# A nanobody against a short subunit dehydrogenase from Hyphomicrobiales

The surface that this nanobody covered on its target, a short subunit dehydrogenase from Hyphomicrobiales, consisted of exposed strand residues flanked by helices and short loops. It mixed hydrophobic and charged side chains with backbone groups available for hydrogen bonding.

Target sequence: MIKDKVIIITGASSGIGEATAKQLASKGGKVVLGARRIDKLKQISEDIVAAGGQAVYQELDVTNPAHSKAIAALAQESFGRVDAIFLMPASCRHRRFRPLR

Starting nanobody sequence: QVQLQESGGGLVQPGGSLRLSCAASGSTISDYLMGWYRQDPGKGRELVALIKPDGSINYAGSVKGRFTISRDNAKNTVYLEMSSLKPEDTAVYYCNALLDYKDYGSAMFWGQGTQVTVSS

Co-folded model of the target and the binder:
């Protein structure tokens, strides 16, 4: 079901976002990674591509409509469609016994 | 933006060899992650080989030892040398370029594909 689907993932530099992107790509999904800090996105994208998946990335501030338009255009340019947008939480709180937020 | 043109596909007998070329124009490829993908009708594109700007290379397990990717930055061209070809290597082969816009993001670009047919 995921194979050949083009999925935009916001908050993709978070732990949950990264895990989601890598799992979707491993199932044949084409992932378009968006977050504010692009250095982490670059590493995630490189990991996906090295594993045989397909990924592109772009800076994305979800409060900026121009960024939302630009990442949709990137998905269209690189993969020809947009099938889904996944809105990921900014952070994960459960992995180190830290308080919930 | 970069434009990619594949050539060198064709019909070959099992055990044969082919050399695919991917000529790039519109941008120099020296800083790109370049690759070859292949696709059967009705299936997704499958990675065959990647070559990074630093020269490091990754192959799909099914082609390791039989295919060699290389790049010639002076000719702005990427190659796929295919040997010991098998019927299961039959596919459309696509050249791929991944551009990294350092402060902004990345984008992928594709060629039109070249058909390789290995007839048994």
């Amino acid at each position: 079901m995921i194979k050949d689907k083009v999925i935009i993932i916001t908050g993709a530099s978070s732990g949950i976002g990264e895990a989601t992107a890598k799992q979707l790509a491993s199932k044949g999904g084409k992932v378009v990674l968006g977050a504010r800090r692009i250095d982490k996105l670059k590493q995630i994208s490189e990991d996906i591509v090295a594993a045989g998946g397909q990924a592109v990335y772009q800076e994305l501030d979800v409060t900026n409509p121009a960024h939302s338009k630009a990442i949709a255009a990137l998905a269209q340019e690189s993969f020809g469609r947009v099938d889904a947008i996944f809105l990921m939480p900014a952070s994960c709180r459960h992995r180190r016994f830290r308080p919930l937020r | 933006q970069v434009q990619l043109q594949e050539s060198g596909g064709g019909l070959v007998q099992p055990g044969g060899s082919l050399r695919l070329s991917c000529a790039a124009s519109g941008s120099t490829i020296s800083d790109y992650l370049m690759g070859w993908y292949r696709q059967d009708p009705g299936k997704g594109r499958e990675l065959v080989a990647l070559i990074k700007p630093d020269g490091s290379i990754n192959y799909a397990g099914s082609v390791k030892g039989r295919f060699t990717i290389s790049r010639d930055n002076a000719k702005n061209t990427v190659y796929l040398e295919m040997s010991s070809l098998k019927p299961e290597d039959t596919a459309v082969y696509y050249c791929n370029a991944l551009l990294d816009y350092k402060d902004y993001g990345s984008a992928m670009f594709w060629g039109q594909g070249t058909q390789v047919t290995v007839s048994s």

Numbering is sequential along each chain and follows no antibody scheme. Every structure and outcome here reflects a computed view of the interface, and none was measured in a laboratory.

In the starting design, the binder's third complementarity-determining region (CDR3) ran along the target's strand from Gln54 to Glu59, reaching Lys42 on one side and Glu77, Ser78 and Phe79 on the other. Binder residues Leu47, Leu50 and Asn58 met the target's Gly52, Val49 and Ala50, respectively. Each variant was made from the running best, initially this design, and compared with it.

## Leucine 50 to asparagine and aspartate 100 to proline

The prediction for leucine 50 to asparagine with aspartate 100 to proline was that binding fell sharply. The variant could not be placed reliably on the target. In CDR2, Leu50 had rested against the target's Val49, while Asp100 in CDR3 had formed a salt bridge with Lys42 and a hydrogen bond with Tyr57. Asparagine is a poor hydrophobic partner and proline can make neither polar bond, so either edit could have been responsible. Both were dropped.

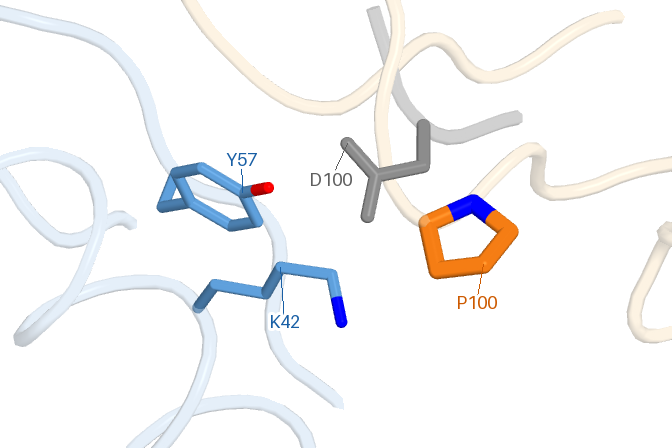
Aspartate 100 to proline near Lys42 and Tyr57, with the old side chain gray, the new one orange and target residues blue. The close-ups each come from a single predicted structure, whose polar contacts are dashed; the text counts only contacts that most of the models share.

## Serine 106 to aspartate

Introducing serine 106 to aspartate into CDR3 greatly lowered predicted affinity, and no dependable binding arrangement emerged. Ser106 had lain against the target's Tyr57, pairing with it backbone to backbone and adding a side-chain hydrogen bond to that same backbone. Aspartate probably failed to replace the hydroxyl, which can donate a hydrogen bond, and brought a charge into close quarters. Serine stayed.

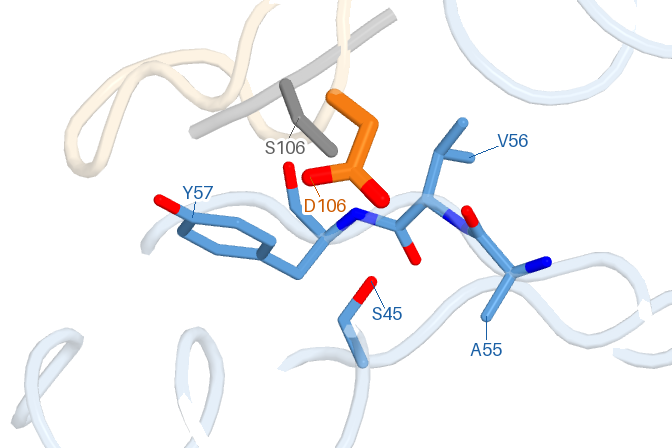
Serine 106 to aspartate, laid onto the earlier design's pose, with target Ser45, Ala55, Val56 and Tyr57.

## Phenylalanine 109 to leucine

Applied to this binder, phenylalanine 109 to leucine was predicted to be highly detrimental, leaving its position on the target uncertain. Phe109, late in CDR3, had leaned on the target's Glu77. That contact hardly explained so large a loss, and the ring may also have supported the loop's shape. Phenylalanine was kept.

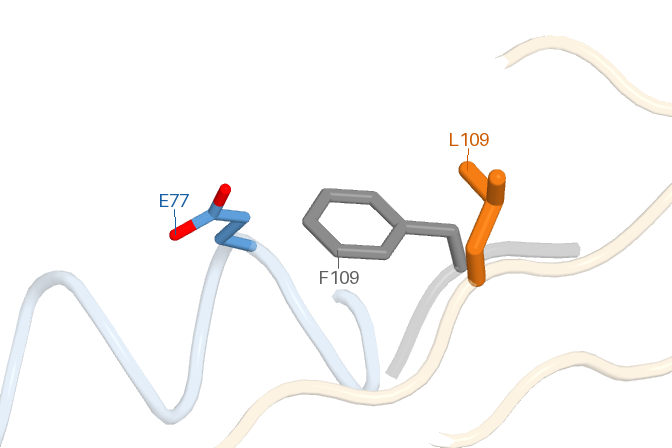
Phenylalanine 109 to leucine beside target Glu77.

## Aspartate 100 to glycine and tyrosine 104 to asparagine

Against the target, the form carrying aspartate 100 to glycine and tyrosine 104 to asparagine was modelled to perform worse than the running best. Gly100 only grazed the target's Lys42 and Tyr57, whereas Asn104 kept the backbone hydrogen bond to Glu59. Further along the binder, Met108 and Trp110 lost their packing on Gln54, and Met108 its backbone bond to Ser78. Removing the side chain at 100 may have loosened the loop, but the edits were not separated. Neither was kept.

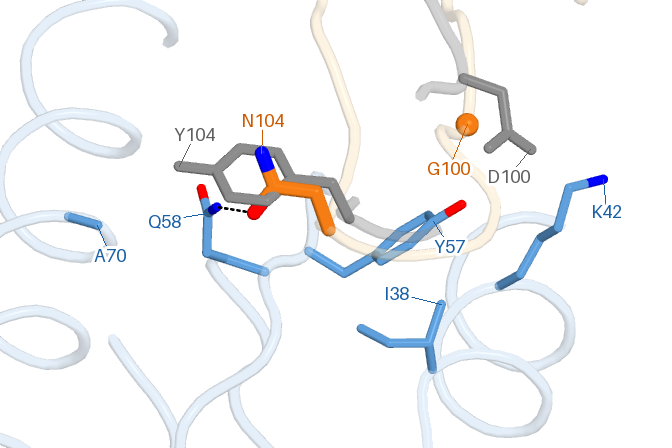
Tyrosine 104 to asparagine and aspartate 100 to glycine, with target Ile38, Lys42, Tyr57, Gln58 and Ala70.

## Aspartate 100 to histidine

Computationally, the binder carrying aspartate 100 to histidine bound favorably compared with the running best. His100 still packed against the target's Lys42 and Tyr57 and still hydrogen-bonded to Tyr57. The salt bridge was gone, but so was the negative charge close to the target's Glu46. With opposite charges side by side on this helix, a largely neutral polar ring was plausibly a better compromise than a carboxylate. This variant became the running best.

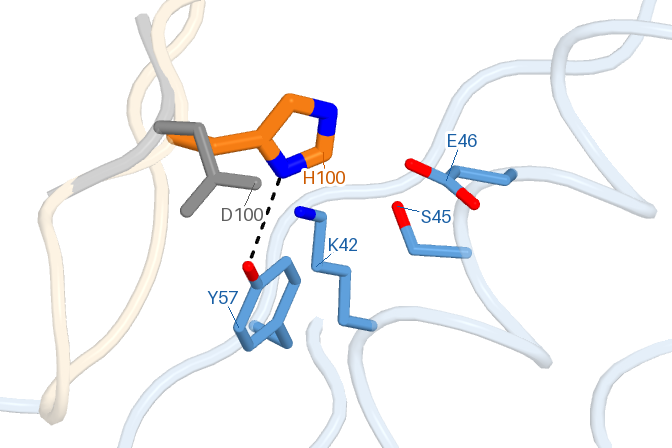
Aspartate 100 to histidine among target Lys42, Ser45, Glu46 and Tyr57.

## Leucine 98 to aspartate and glycine 105 to serine

The predicted consequence of leucine 98 to aspartate with glycine 105 to serine was severely weakened binding, with no well-defined complex. Both positions lie in CDR3, where Leu98 had brushed the target's Val49, Ala55 and Val56, and Gly105 its Tyr57 and Gln58. A charge facing that hydrophobic patch could be costly, as could a side chain that restricted the loop. The pair was discarded.

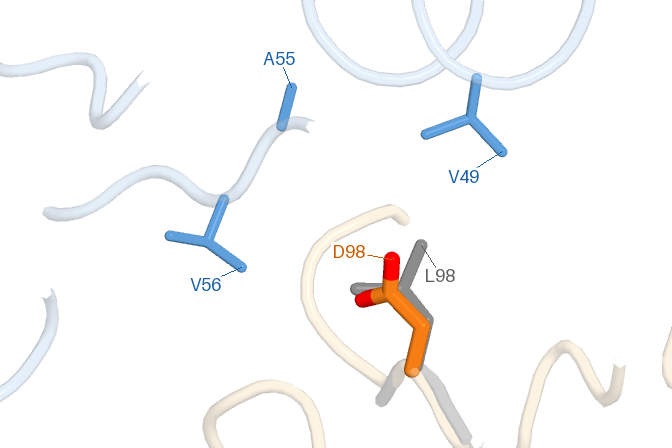
Leucine 98 to aspartate, laid onto the earlier design's pose, with target Val49, Ala55 and Val56.

## Leucine 50 to proline

For leucine 50 to proline, the forecast was that binding went down. The binder's packing against the target's Val49 vanished at this position, although Phe109 regained its original contact with Glu77. Proline was probably too short to reach the valine, and it may have disturbed the binder's local backbone. Leucine remained.

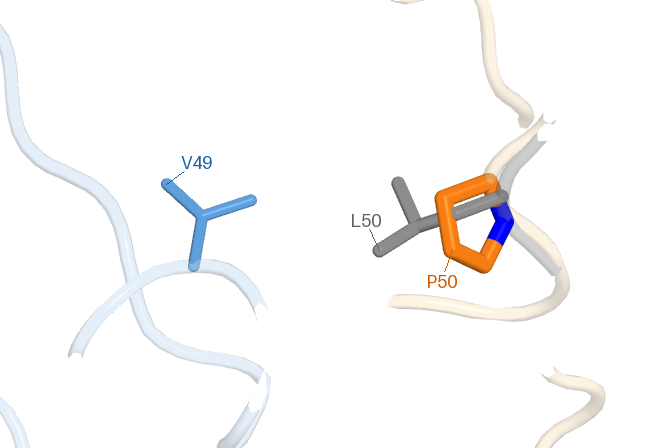
Leucine 50 to proline opposite target Val49.

## Tyrosine 104 to threonine and alanine 107 to tyrosine

Introducing tyrosine 104 to threonine and alanine 107 to tyrosine lowered the expected affinity by a wide margin. Thr104 lost the backbone bond to the target's Glu59, retaining only glancing contact there and with Ile38 and Gln58. Tyr107 pressed against the target's Leu74, and binder Leu33 gained packing on Val49. The new contacts apparently did not make up for a disturbed CDR3, though this variant could not show which edit was at fault. Neither was carried forward.

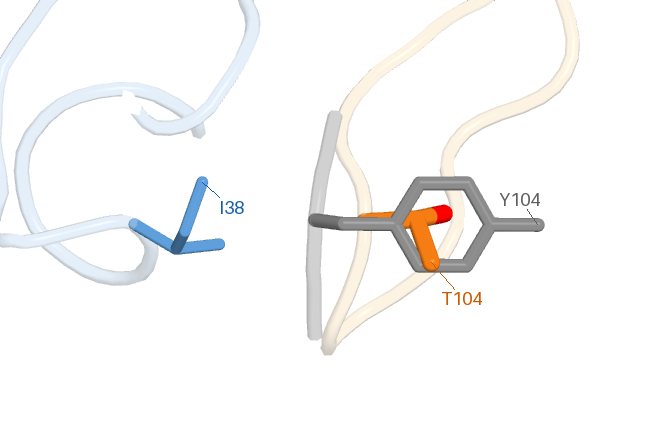
Tyrosine 104 to threonine near target Ile38.

## Alanine 107 to tyrosine

Applied on its own, alanine 107 to tyrosine was predicted to be very harmful to binding, so it was enough for a large loss without the threonine. Ala107 had sat in light contact with the target's Val56, Leu74 and Ser78, and the tyrosine again packed on Leu74. The contacts did not explain the loss, but a broad, rigid ring may have fitted poorly between strand and helix. Alanine was retained.

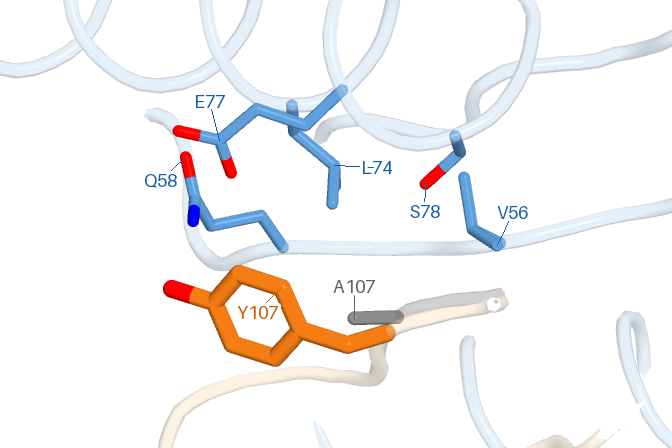
Alanine 107 to tyrosine, with target Val56, Gln58, Leu74, Glu77 and Ser78.

## Serine 106 to alanine

The serine 106 to alanine form performed far worse than the running best in the prediction. Ala106 preserved the backbone pairing and packing with the target's Tyr57, and binder Met108 gained contact with Val56. What disappeared was the side-chain hydrogen bond to the Tyr57 backbone. Because alanine is simply serine without its hydroxyl, this pointed to that group as an anchor. The edit was rejected.

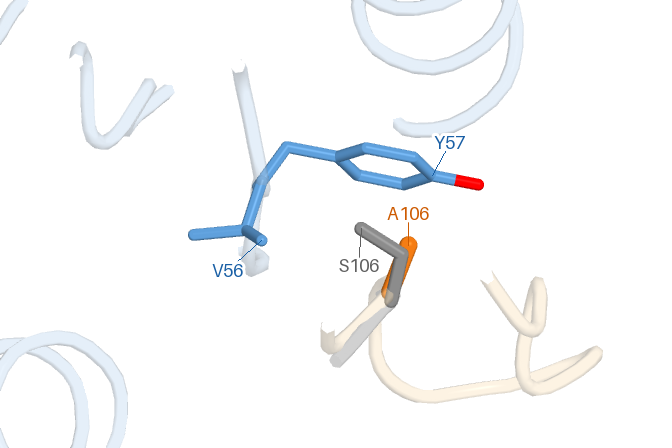
Serine 106 to alanine beside target Val56 and Tyr57.

## Tyrosine 104 to tryptophan

Computationally, the binder with tyrosine 104 to tryptophan bound comparably to the running best. Trp104 made the same backbone hydrogen bond to the target's Glu59. A contact made through the main chain would be expected to tolerate one aromatic ring in place of another. With nothing gained, tyrosine stayed.

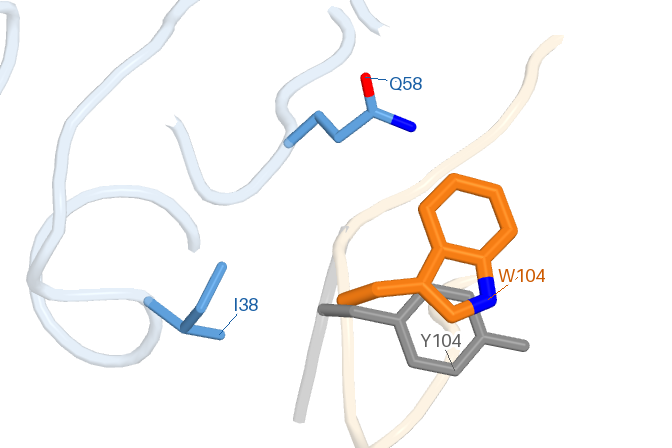
Tyrosine 104 to tryptophan near target Ile38 and Gln58.

## Serine 106 to lysine

The modelled consequence of serine 106 to lysine was much weaker binding, and the variant found no convincing place on the target. Lysine can donate hydrogen bonds, but its amine probably lay too far out to replace the short link from serine to the target's Tyr57 backbone. Serine was again kept.

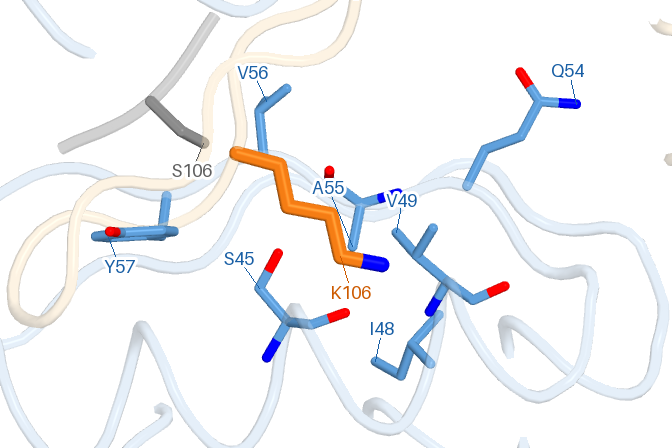
Serine 106 to lysine, laid onto the earlier design's pose, with target Ser45, Ile48, Val49, Gln54, Ala55, Val56 and Tyr57.

## Leucine 99 to arginine

For leucine 99 to arginine, the prediction was that binding went up. Neither side chain at this CDR3 position touched the target consistently, so the contacts offered no explanation. Arginine may have suited an exposed position better or influenced the loop's shape. It joined His100 in the running best.

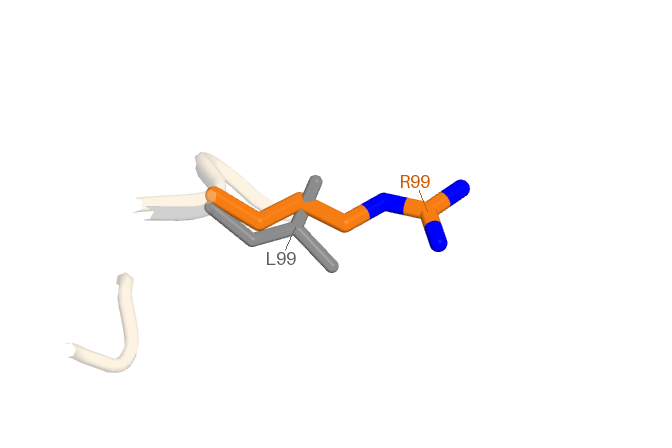
Leucine 99 to arginine, with no target residue close enough to be drawn.

## Glycine 105 to phenylalanine

Introducing glycine 105 to phenylalanine steeply reduced predicted affinity. Where glycine had skimmed the target's Tyr57 and Gln58, the ring now packed on Gln58, and binder Met108 recovered contact with Gln54. Position 105 lies between the residues that pair with the target's backbone, and it may have needed glycine's small size or conformational freedom. Glycine remained.

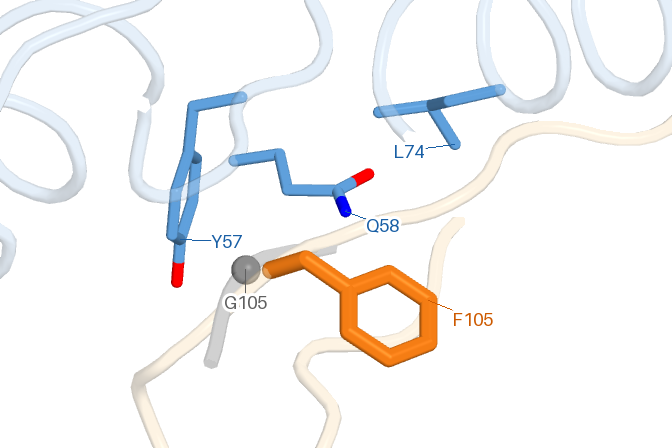
Glycine 105 to phenylalanine, with target Tyr57, Gln58 and Leu74.

## Leucine 33 to asparagine and alanine 107 to arginine

Applied together, leucine 33 to asparagine and alanine 107 to arginine were predicted to benefit binding. Asn33, in CDR1, gave up a faint contact with the target's Val49, while Arg107 packed on Leu74 and hydrogen-bonded to Gln58. Elsewhere in the binder, Met108 gained packing on Val56 but lost its backbone bond to Ser78, and Leu50 left Val49.

Unlike the rigid tyrosine, arginine may have been able to bend along Leu74 and deliver its polar tip to Gln58. Neither edit was tested alone, however, so the credit belonged to the pair, and both entered the running best.

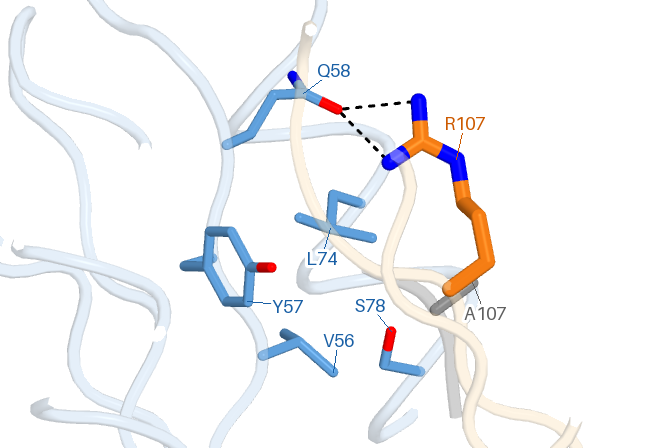
Alanine 107 to arginine, with target Val56, Tyr57, Gln58, Leu74 and Ser78.

## Serine 106 to phenylalanine

Against the target, the serine 106 to phenylalanine form was computed to fare far worse than the running best, with no trustworthy docking position. The ring was bulky and could not hydrogen-bond to the target's Tyr57 backbone. Like the other replacements here, it suggested a need for a short hydroxyl-bearing side chain, and it was discarded.

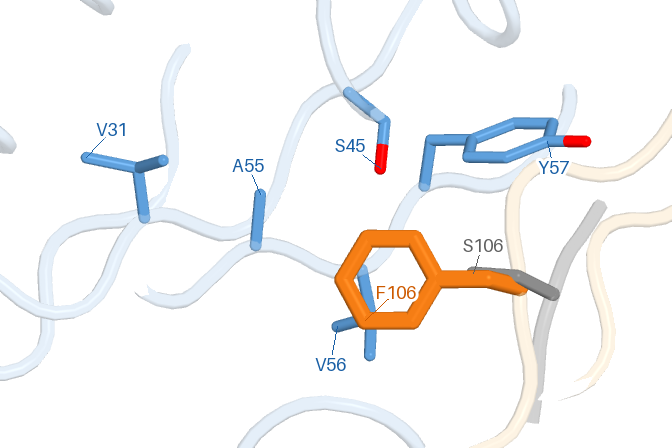
Serine 106 to phenylalanine, laid onto the earlier design's pose, with target Val31, Ser45, Ala55, Val56 and Tyr57.

## Glycine 105 to serine

Computationally, the binder carrying glycine 105 to serine bound unfavorably compared with the running best. Ser105 packed on the target's Gln58, binder Tyr104 and Met108 gained packing on Ile38 and Gln54, respectively, and Arg107 formed a salt bridge with Glu77. Yet Tyr104 lost its backbone bond to Glu59. Even a small side chain seemed to shift the loop, at a lower cost than phenylalanine. Glycine was kept.

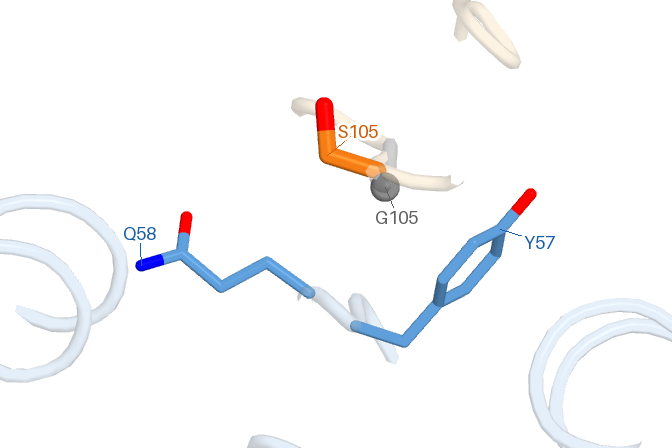
Glycine 105 to serine beside target Tyr57 and Gln58.

## The final design

The best design overall combined leucine 33 to asparagine, leucine 99 to arginine, aspartate 100 to histidine and alanine 107 to arginine. It was predicted to bind far better than the starting design, through a confidently modelled interface.

Final sequence: QVQLQESGGGLVQPGGSLRLSCAASGSTISDYNMGWYRQDPGKGRELVALIKPDGSINYAGSVKGRFTISRDNAKNTVYLEMSSLKPEDTAVYYCNALRHYKDYGSRMFWGQGTQVTVSS

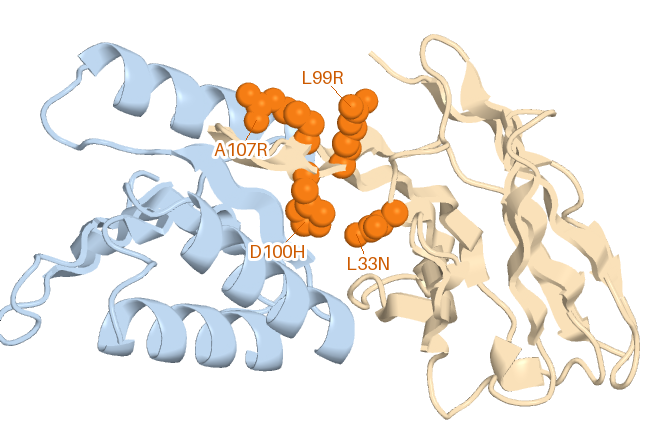
The whole final complex, with the target pale blue, the binder pale orange and the side chains that differ from the start as orange spheres.

## What this target wants from a binder

The predictions favored a CDR3 paired with the target's strand, with binder positions 104 and 106 bonding to the backbone of Glu59 and Tyr57. They preferred serine at 106 and glycine at 105, and accepted either tyrosine or tryptophan at 104. At 100 they favored histidine, which contacted the target's Lys42 and Tyr57 without setting a negative charge beside Glu46. Arginine helped at 99 for reasons that remained unclear, and arginine at 107, bridging the target's Gln58 and Leu74, was favored in company with asparagine at 33.

Around this core, binder Met108 covered the target's Val56 and Phe79, while Trp110 packed on Gln54 and bonded to the Ser78 backbone. Binder Leu47, Asn58 and Gly42 met the target's Gly52, Ala50 and Lys3, respectively. None of these supporting positions was varied.

The predictions argued against replacing the binder's Ser106 or Gly105, and against tyrosine at 107, leucine at 109 and proline at 50. Aspartate at 98 and proline or glycine at 100 were suspect, though seen only in pairs. Extra packing often accompanied weaker predicted binding, so the favored designs added contacts only while preserving the hydrogen bonds along the target's strand.